Engineer: This site sets small hydrophobic side chains on helices beside charged residues and loops, so a binder has to cover nonpolar surface while accommodating the charges around it. The target is a BON domain-containing protein from Rhizobium, possibly a single domain of it, and the binder is an antibody Fv, numbered sequentially along each chain.

The target sequence is: MVFKPGTFFGEQPEIEVEFKNHAKLEEDIANALAVAGGIDAADVNVTVDGAGVVLSGSVATQEEIARATAVAEAISGTHPVRNDIAIG

The starting Fv is: VH: EVKLEESGGGLVQPGGSMKLSCVASGIFFDVTGMSWVRQSPEKGLEWVAEIRIKLFNLATHYAASVKGRFTISRDDSKSSVYLQMNNLRPEDTGIYYCTTLKGPNRLLLYWGQGTSLTVSS VL: DIVLTQSPASLAVSLGQRATISCRASESVLSQGYNFLNWFQQRPGQPPKLLIYAASNLESGVPARFSGSGSGTDFSLNIHPMEEDDTAMYFCQQSKGSSLTFGGGTKLEIK

Co-folded model of the target and the binder:
């Protein structure tokens, strides 16, 4: 099942997902980075813990860093996003 | 700098139709949710409609007062969001703001300057 | 819909003093430790501008003299010290419900 009853953050009342599953959130953000375009995400890492979402690794440009943050924020819910990506 | 520019407002008779447009710059539009919020002296600020991003199947939601009459849409290739308004009523009179929705929390972060709609005989 | 009731409707405050605006929700906007309650400032002739999100977090670029507090159903916006540029309408707004709703607004001006 793609959806199940649970806590909802006011963003998608027709879609109920388990927001406390950190591994699922990491996977969702990583998939979004891969499919959104405009980022070479091969060397971008996503880590989710109790403090939030951390993006790390490397990309070619500052615009790619900013876009990666925007993509992660579109998914992260109440988890703050911190960007530790380097240009390399 | 983020810039949202609404257009298409004006004077229209009850029962008429109007389409509002909003062009965005300075954001990654294809991964930014969009919304319309209106304001009038009588009702204050009133959320009207929202449209999600492609990752969320472009899902739409409407305030009960406009459902069935208004249609929100987006064109990511033009960085634009639209509001088609049909069967307009005097109660729809107000300033219509285009807004961004930040994340699943639906945070209304950036706002345009608004476009005025008057529905009157 | 979740109804937000602001008080007072109008408030005049002397320069340098404290302004306090209240917002009461018809049902709790708290979910899993997160308060879906935001505050907006609207200066004359301008659109609303986000000040505070999640009850107490200052949006980037907002002066530290703004602060928010509260949880569940009862919230407050504080401005201290009051400055001339703070003359504006202030709105609370919730995003827990399927419909986003706003409070009726509070007009704040210099006494």
């Amino acid at each position: 099942m793609v959806f199940k009853p649970g806590t909802f953050f006011g963003e998608q009342p027709e879609i109920e997902v388990e927001f406390k599953n950190h591994a699922k959130l990491e996977e969702d953000i990583a998939n979004a980075l891969a499919v959104a375009g405009g980022i070479d995400a091969a060397d971008v890492n996503v880590t989710v813990d109790g403090a939030g979402v951390v993006l790390s690794g490397s990309v070619a440009t500052q615009e790619e860093i900013a876009r990666a943050t925007a993509v992660a924020e579109a998914i992260s819910g109440t988890h703050p996003v911190r960007n530790d990506i380097a240009i390399g | 700098e983020v810039k949202l520019e609404e257009s298409g407002g004006g004077l229209v008779q009850p029962g008429g139709s109007m389409k509002l447009s909003c062009v965005a710059s300075g954001i990654f539009f294809d991964v930014t949710g969009m919304s319309w919020v209106r304001q009038s002296p009588e009702k204050g600020l009133e959320w009207v409609a929202e449209i999600r991003i492609k990752l969320f199947n472009l899902a739409t939601h409407y305030a009960a007062s406009v459902k069935g009459r208004f249609t929100i849409s987006r064109d990511d290739s033009k960085s634009s969001v639209y509001l088609q308004m049909n069967n307009l009523r005097p109660e729809d009179t107000g300033i219509y703001y285009c807004t961004t929705l930040k994340g699943p929390n639906r945070l209304l972060l950036y706002w345009g300057q608004g476009t005025s709609l008057t529905v009157s005989s | 819909d979740i109804v937000l009731t602001q008080s007072p409707a109008s408030l005049a405050v002397s320069l340098g003093q404290r302004a306090t605006i209240s917002c009461r929700a018809s049902e709790s906007v708290l979910s899993q430790g997160y308060n879906f309650l935001n505050w907006f400032q609207q200066r004359p002739g301008q659109p609303p501008k986000l000040l505070i999100y999640a009850a107490s977090n200052l949006e980037s670029g907002v002066p530290a003299r703004f602060s928010g507090s509260g949880s569940g159903t009862d919230f407050s916006l504080n401005i201290h010290p009051m400055e001339e540029d703070d003359t504006a309408m202030y709105f609370c707004q919730q995003s827990k419900g399927s419909s986003l709703t706003f409070g009726g607004g509070t007009k704040l001006e210099i006494k």

How do they meet?

Analyst: Every structure and outcome here reflects how a prediction model sees the interface, and none is a laboratory measurement. In CDR-H1, VH F28 lies against target E63, A66, R67 and A70, VH D30 forms a salt bridge with target R67, and VH V31 covers target A70 and V71. In CDR-H2, VH L55 meets target V35 and VH F56 meets target I75. VH P104 in CDR-H3 rests on target I75 and G77, and VL Y34 in CDR-L1 on target T78.

Engineer: With that design as the parent, what does VL Q32A in CDR-L1 do?

Analyst: The mutant is a comparable predicted binder, so the parent stays. Neither glutamine nor alanine holds a steady target contact, which may be why shortening the side chain costs nothing apparent. The pose shifts, bringing VH N105 against target T78.

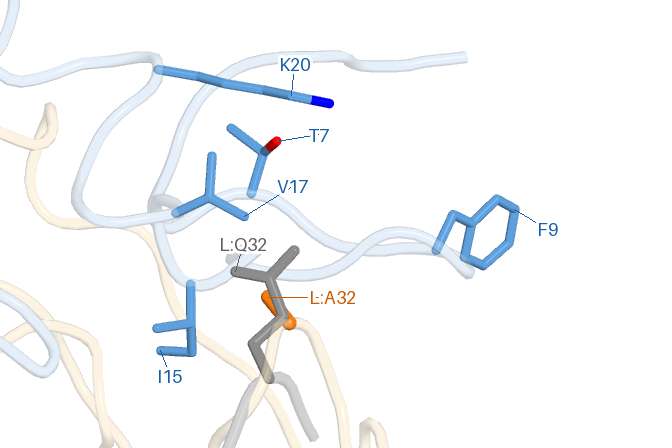
VL Q32A, with the old side chain gray, the new one orange, and target residues including F9, I15 and V17 blue. Throughout, dashed lines are the polar contacts of just the one model drawn; the discussion ignores those that don't recur across predictions.

Engineer: What about VH I53L in CDR-H2 together with VH P104I?

Analyst: That pair makes a poorer predicted binder. VH 53 only grazes target A74 with either side chain. Isoleucine at VH 104 keeps proline's contact with target G77 but loses I75. Giving up that hydrophobic contact could explain the drop, though neither mutation is isolated.

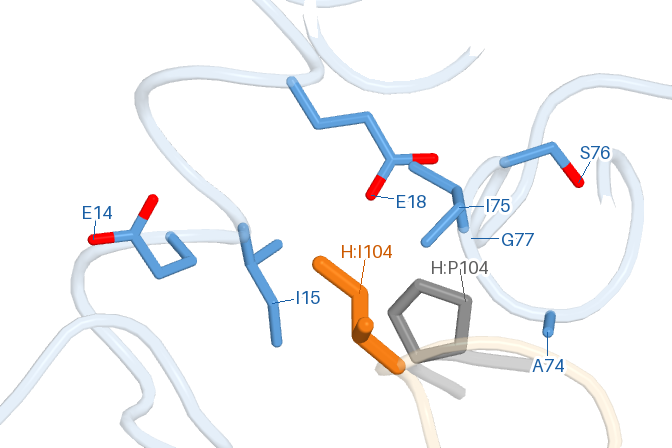
VH P104I beside target A74, I75, S76 and G77.

Engineer: And VH V31I with VH G103F in CDR-H3?

Analyst: This is a far poorer predicted binder, and it cannot be placed reliably on the target. In the parent, VH V31 fits against target A70 and V71, while VH G103 brushes target E73 and A74. Added bulk may crowd the helix, or the loop may need glycine's flexibility, but there are no dependable new contacts to tell us.

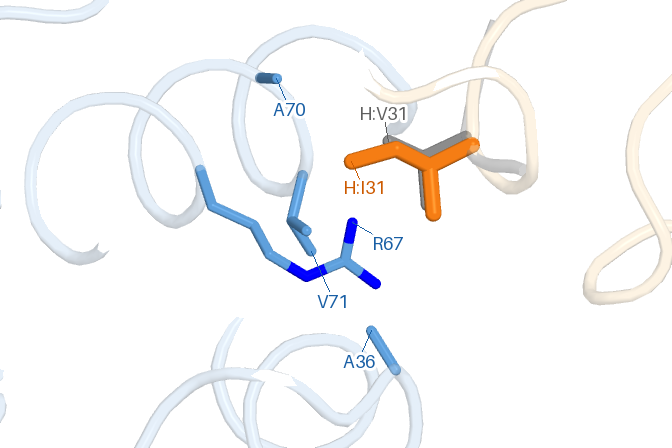
VH V31I laid onto the parent's pose, near target A36, R67, A70 and V71.

Engineer: How does VH F56L fare?

Analyst: It is about as good a predicted binder as the parent, and is not kept. Phenylalanine's packing on target I75 gives way to leucine's light touch on A74 and I75. Meanwhile VL F36 settles against target T78, possibly offsetting the loss.

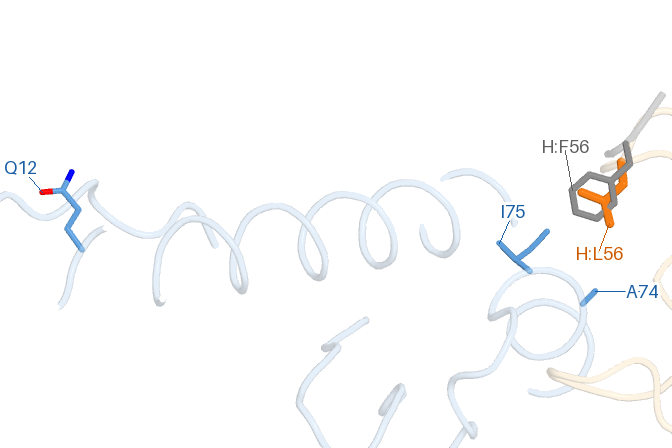
VH F56L with target Q12, A74 and I75.

Engineer: What happens with VH D30N and VH P104V?

Analyst: A much poorer predicted binder results, with no trustworthy pose. Asparagine lacks the charge that pairs VH D30 with target R67, and valine removes the proline ring that sits on target I75 and G77. Either change could be responsible, or both.

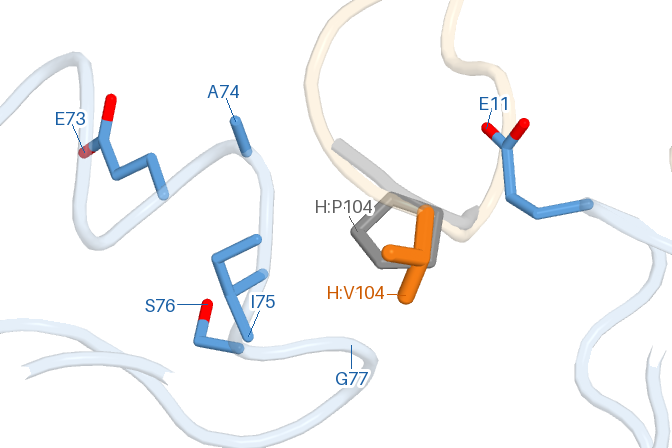
VH P104V overlaid on the parent's pose, with target E73, A74, I75 and G77.

Engineer: What does VL K96Y do in CDR-L3?

Analyst: As a predicted binder it is level with the parent, which stays. The pose moves, but neither lysine nor tyrosine engages the target steadily.

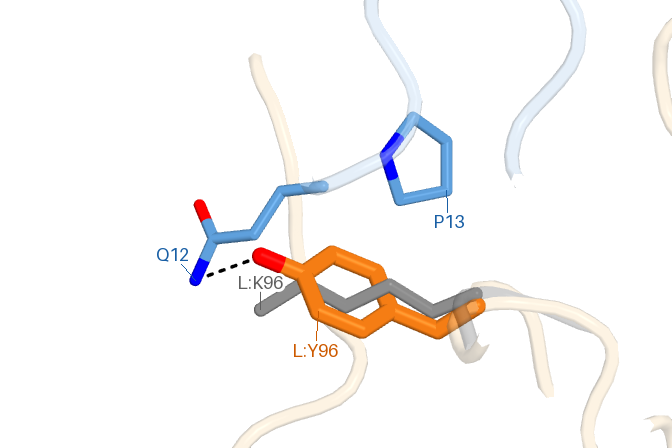
VL K96Y near target Q12 and P13, with the old binder laid onto the new pose.

Engineer: And VH N105R in CDR-H3?

Analyst: The mutant is a poorer predicted binder. Asparagine only skims target G77 and T78, whereas arginine hydrogen-bonds to the G77 backbone and lies against T78. VH K102 also gains contact with target E73. These added contacts do not explain the decline.

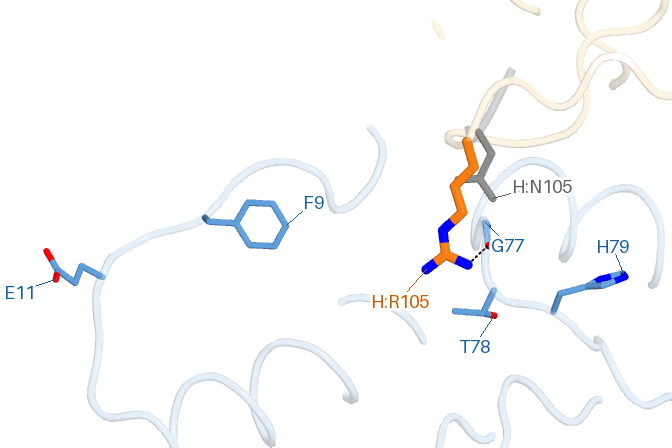
VH N105R among target F9, E11, G77, T78 and H79.

Engineer: Suppose VH R52Q in CDR-H2 comes with VH N105T and VL Q32W.

Analyst: Together they give a similar predicted binder, and none is retained. VH 52 has no stable partner before or after. Threonine at VH 105 turns a glancing contact into packing on target G77, and tryptophan takes the previously unengaged VL 32 out to target E18 and F19. The large ring reaches new surface, yet the combination brings no net gain.

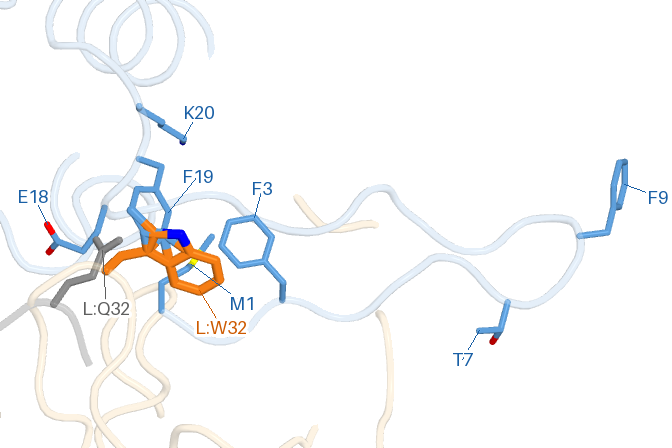
VL Q32W with target residues including E18, F19 and K20.

Engineer: What about VL N57K in CDR-L2?

Analyst: It leaves an equivalent predicted binder, so the parent stands. Neither residue makes a lasting target contact, so the added charge probably has little to act on.

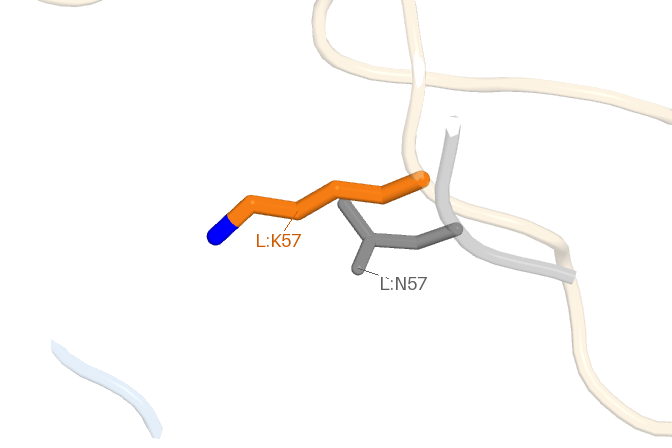
VL N57K, with no target residue close enough to be drawn.

Engineer: How do VH N105I, VL K96Y and VL G97S do together?

Analyst: They make a better predicted binder, which becomes the parent. Isoleucine at VH 105 rests on target G77 and T78, which asparagine hardly reaches. A branched nonpolar side chain plausibly suits the open surface at glycine and the methyl group of threonine. VL Y96 now meets target I15, VL 97 still has no steady partner, and the shifted pose puts VL Q32 against target F19. Since VL K96Y alone makes little difference, the gain seems to need at least one of its companions.

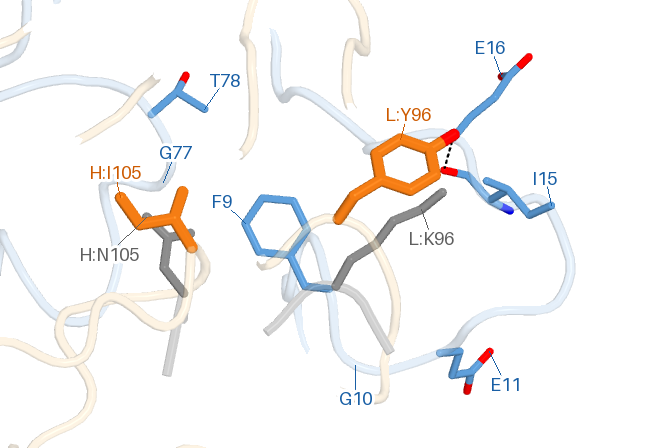
VH N105I and VL K96Y with target residues including I15, G77 and T78.

Engineer: On that parent, what comes of VH P104L and VL Q32S?

Analyst: The result is again a better predicted binder, and both mutations carry forward. Where proline covers target I75 and G77, VH L104 spans target I15, V17 and I75. Leucine's reach may let it join hydrophobic residues from a loop and a helix into one cluster. VL 32 moves from target F19 to E18, while VH V31 loses its packing on target V71 and VH F56 loosens from target I75. The leucine is an appealing explanation, but the serine may share the credit.

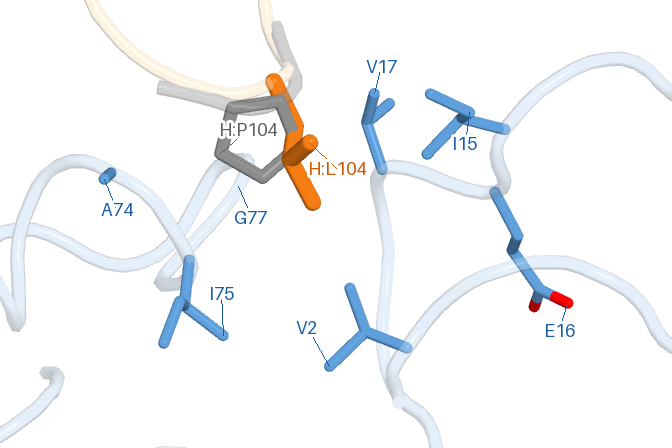
VH P104L with target I15, V17, I75 and G77.

Engineer: What does VH F56W do here?

Analyst: It is neither a better nor a poorer predicted binder, and is set aside. Phenylalanine now only brushes target A74 and I75. Tryptophan, whose ring can donate a hydrogen bond, forms one with the A74 backbone and presses on I75. The contacts leave it unclear why that brings no benefit.

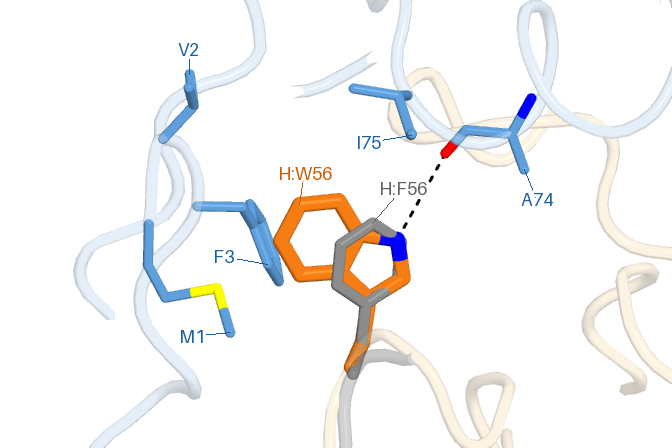
VH F56W near target M1, V2, F3, A74 and I75.

Engineer: And the reversions VH L104P and VH I105N?

Analyst: That mutant is a far poorer predicted binder. Proline returns to target I75 and G77, giving up I15 and V17. Asparagine contacts target G77 and hydrogen-bonds to its backbone, but loses T78. VH V31 and F56 regain their earlier packing, while VH L55 loses a contact with target I75. The two aliphatic CDR-H3 residues appear to be worth more together than the contacts recovered.

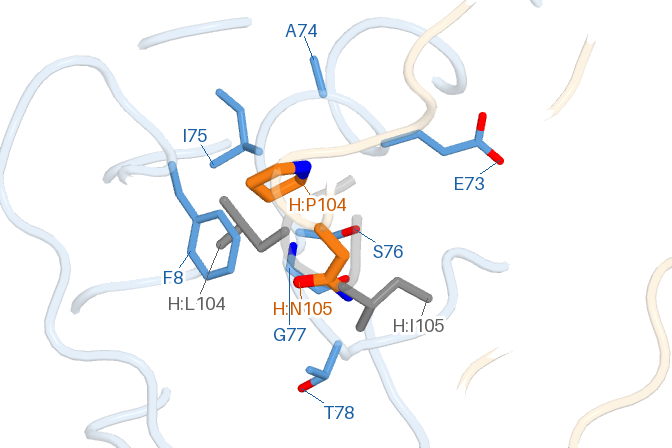
VH L104P and I105N beside target I75, G77 and T78.

Engineer: What if VH L104P is paired with VL Y96K instead?

Analyst: It too is a poorer predicted binder, though by less. Proline sits on target A74, I75 and G77, again without I15 and V17. VH V31 recovers target V71, and VH L55 leaves target I75. VL 96 has no steady contact in either this parent or the mutant, so suspicion falls mainly on losing leucine. The milder decline also suggests that keeping VH I105 helps.

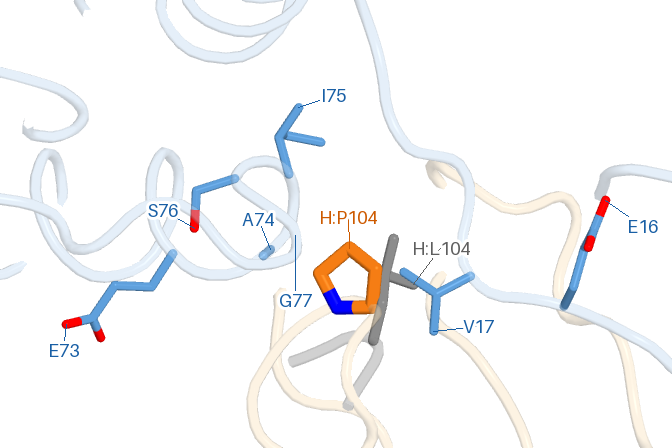
VH L104P with target V17, A74, I75 and G77.

Engineer: How does VH F56L fare on the current parent?

Analyst: This time it yields a better predicted binder, the new parent. Leucine touches target A74 and I75 only lightly, as phenylalanine does, and also grazes I15. The larger changes lie elsewhere: VH V31 regains target V71, VH L104 adds target G77, and VL S31 hydrogen-bonds to target E18, although VH L55 loses target I75. The smaller side chain may let the remodelled interface settle. The same mutation makes little difference in the starting design, so its value depends on its surroundings.

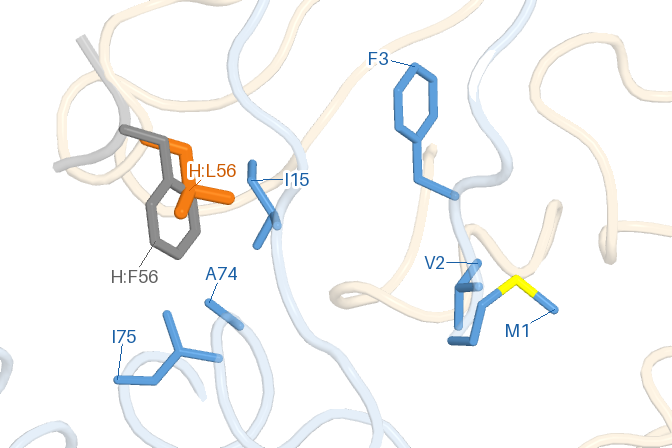
VH F56L with target residues including I15, A74 and I75.

Engineer: What about VH L104T and VH R106V, both in CDR-H3?

Analyst: They produce a much poorer predicted binder. Leucine's packing across target I15, V17, I75 and G77 dwindles to threonine's faint contact with E73 and G77. Valine at VH 106 finds target F9, where arginine has no steady partner. The salt bridge from framework VH K67 to target E11 disappears, as does the hydrogen bond from VL S31 to target E18. Threonine is plausibly too short and polar for this patch, but losing the arginine may also matter.

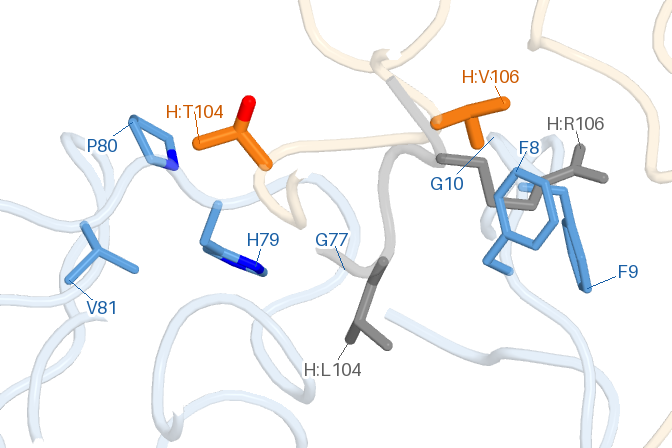
VH L104T and R106V near target F8, F9 and G77, with the old binder laid onto the new pose.

Engineer: And VH F28N in CDR-H1?

Analyst: That single mutation makes a far poorer predicted binder. Phenylalanine covers target E63, A66, R67 and A70, while asparagine keeps only R67 and A70 and adds a hydrogen bond to R67. The alanines and the carbon stems of the charged residues likely form a nonpolar shelf that suits a broad ring, and a hydrogen bond seems not to replace that coverage.

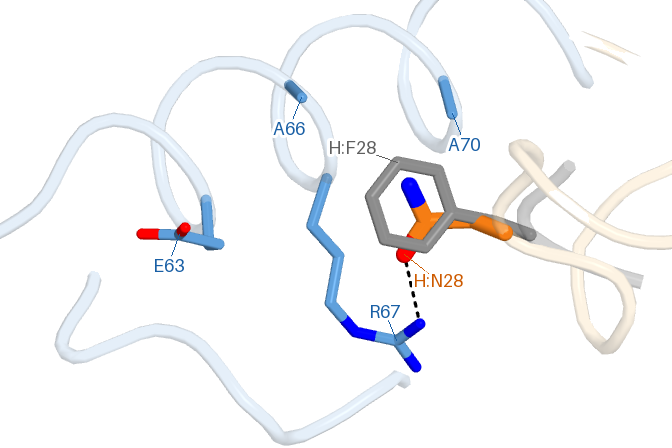
VH F28N against target E63, A66, R67 and A70.

Engineer: What follows from VH L104V with VL S31A in CDR-L1?

Analyst: The mutant is a roughly equal predicted binder, so the parent remains. Valine only skims target V17, A74, I75 and G77, and VL 31 trades its hydrogen bond to target E18 for packing on F19. In the shifted pose, VH R52 forms a salt bridge with target E16, and VH K102 another with target E73. Against that, VH E50 approaches the like-charged target E16, and VH K67 loses target E11. The new pairings may compensate for the looser packing.

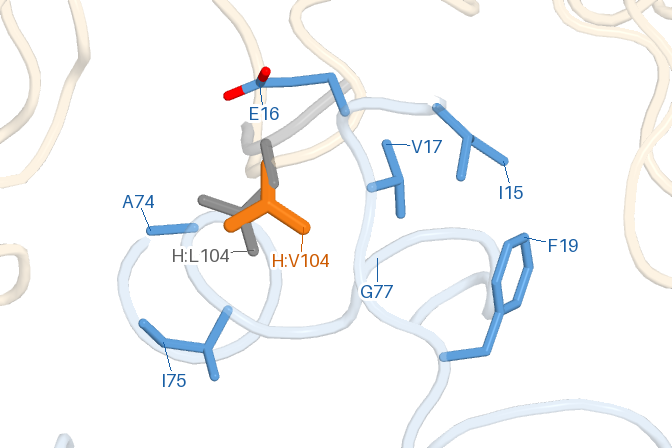
VH L104V with target I15, V17, A74, I75 and G77.

Engineer: Which design comes out best overall?

Analyst: The current parent, carrying VH F56L, P104L and N105I with VL Q32S, K96Y and G97S. It is a far better predicted binder than the start, and its interface is modelled with confidence.

Its sequence is: VH: EVKLEESGGGLVQPGGSMKLSCVASGIFFDVTGMSWVRQSPEKGLEWVAEIRIKLLNLATHYAASVKGRFTISRDDSKSSVYLQMNNLRPEDTGIYYCTTLKGLIRLLLYWGQGTSLTVSS VL: DIVLTQSPASLAVSLGQRATISCRASESVLSSGYNFLNWFQQRPGQPPKLLIYAASNLESGVPARFSGSGSGTDFSLNIHPMEEDDTAMYFCQQSYSSSLTFGGGTKLEIK

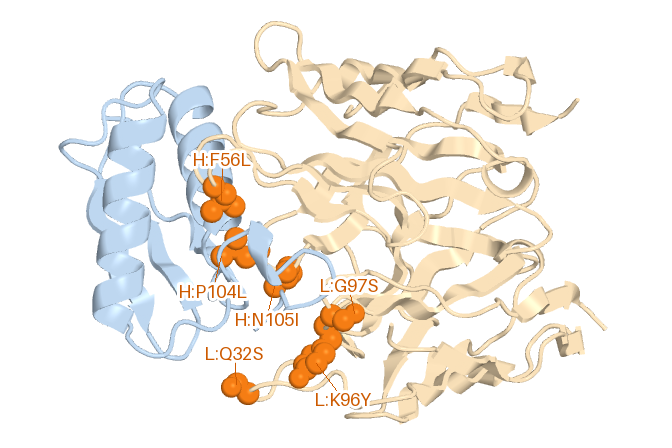
The whole final complex, with the target pale blue, the binder pale orange, and side chains that differ from the start as orange spheres.

Engineer: So what does this target want from a binder?

Analyst: The predictions favor a broad hydrophobic side chain, here phenylalanine, at VH 28 over target E63, A66, R67 and A70. Beside it, acidic VH D30 pairs with target R67, compact VH V31 fits target A70 and V71, and VH L55 covers target A32 and V35. They also favor aliphatic residues in CDR-H3, with leucine at VH 104 spanning target I15, V17, I75 and G77, and isoleucine at VH 105 on target G77 and T78, although neither is tested alone. In that setting, leucine is preferred to an aromatic ring at VH 56.

Around this core in the final model, VL S31 and S32 hydrogen-bond to target E18, VL Y34 and F36 lie against target T78, and VL Y96 meets target K4. From the framework, VH H61 rests on target F8 and VH K67 pairs with target E11.

The predictions disfavor asparagine at VH 28 and arginine at VH 105, even though each adds a hydrogen bond. Less certainly, because the mutations come in pairs, they disfavor enlarging VH 31 and 103, neutralizing VH D30, and placing proline, threonine or isoleucine at VH 104, where valine is tolerated in only one combination. On the whole, they favor well-fitted nonpolar coverage of the helix and adjoining loops, with polar partners for the charges around it.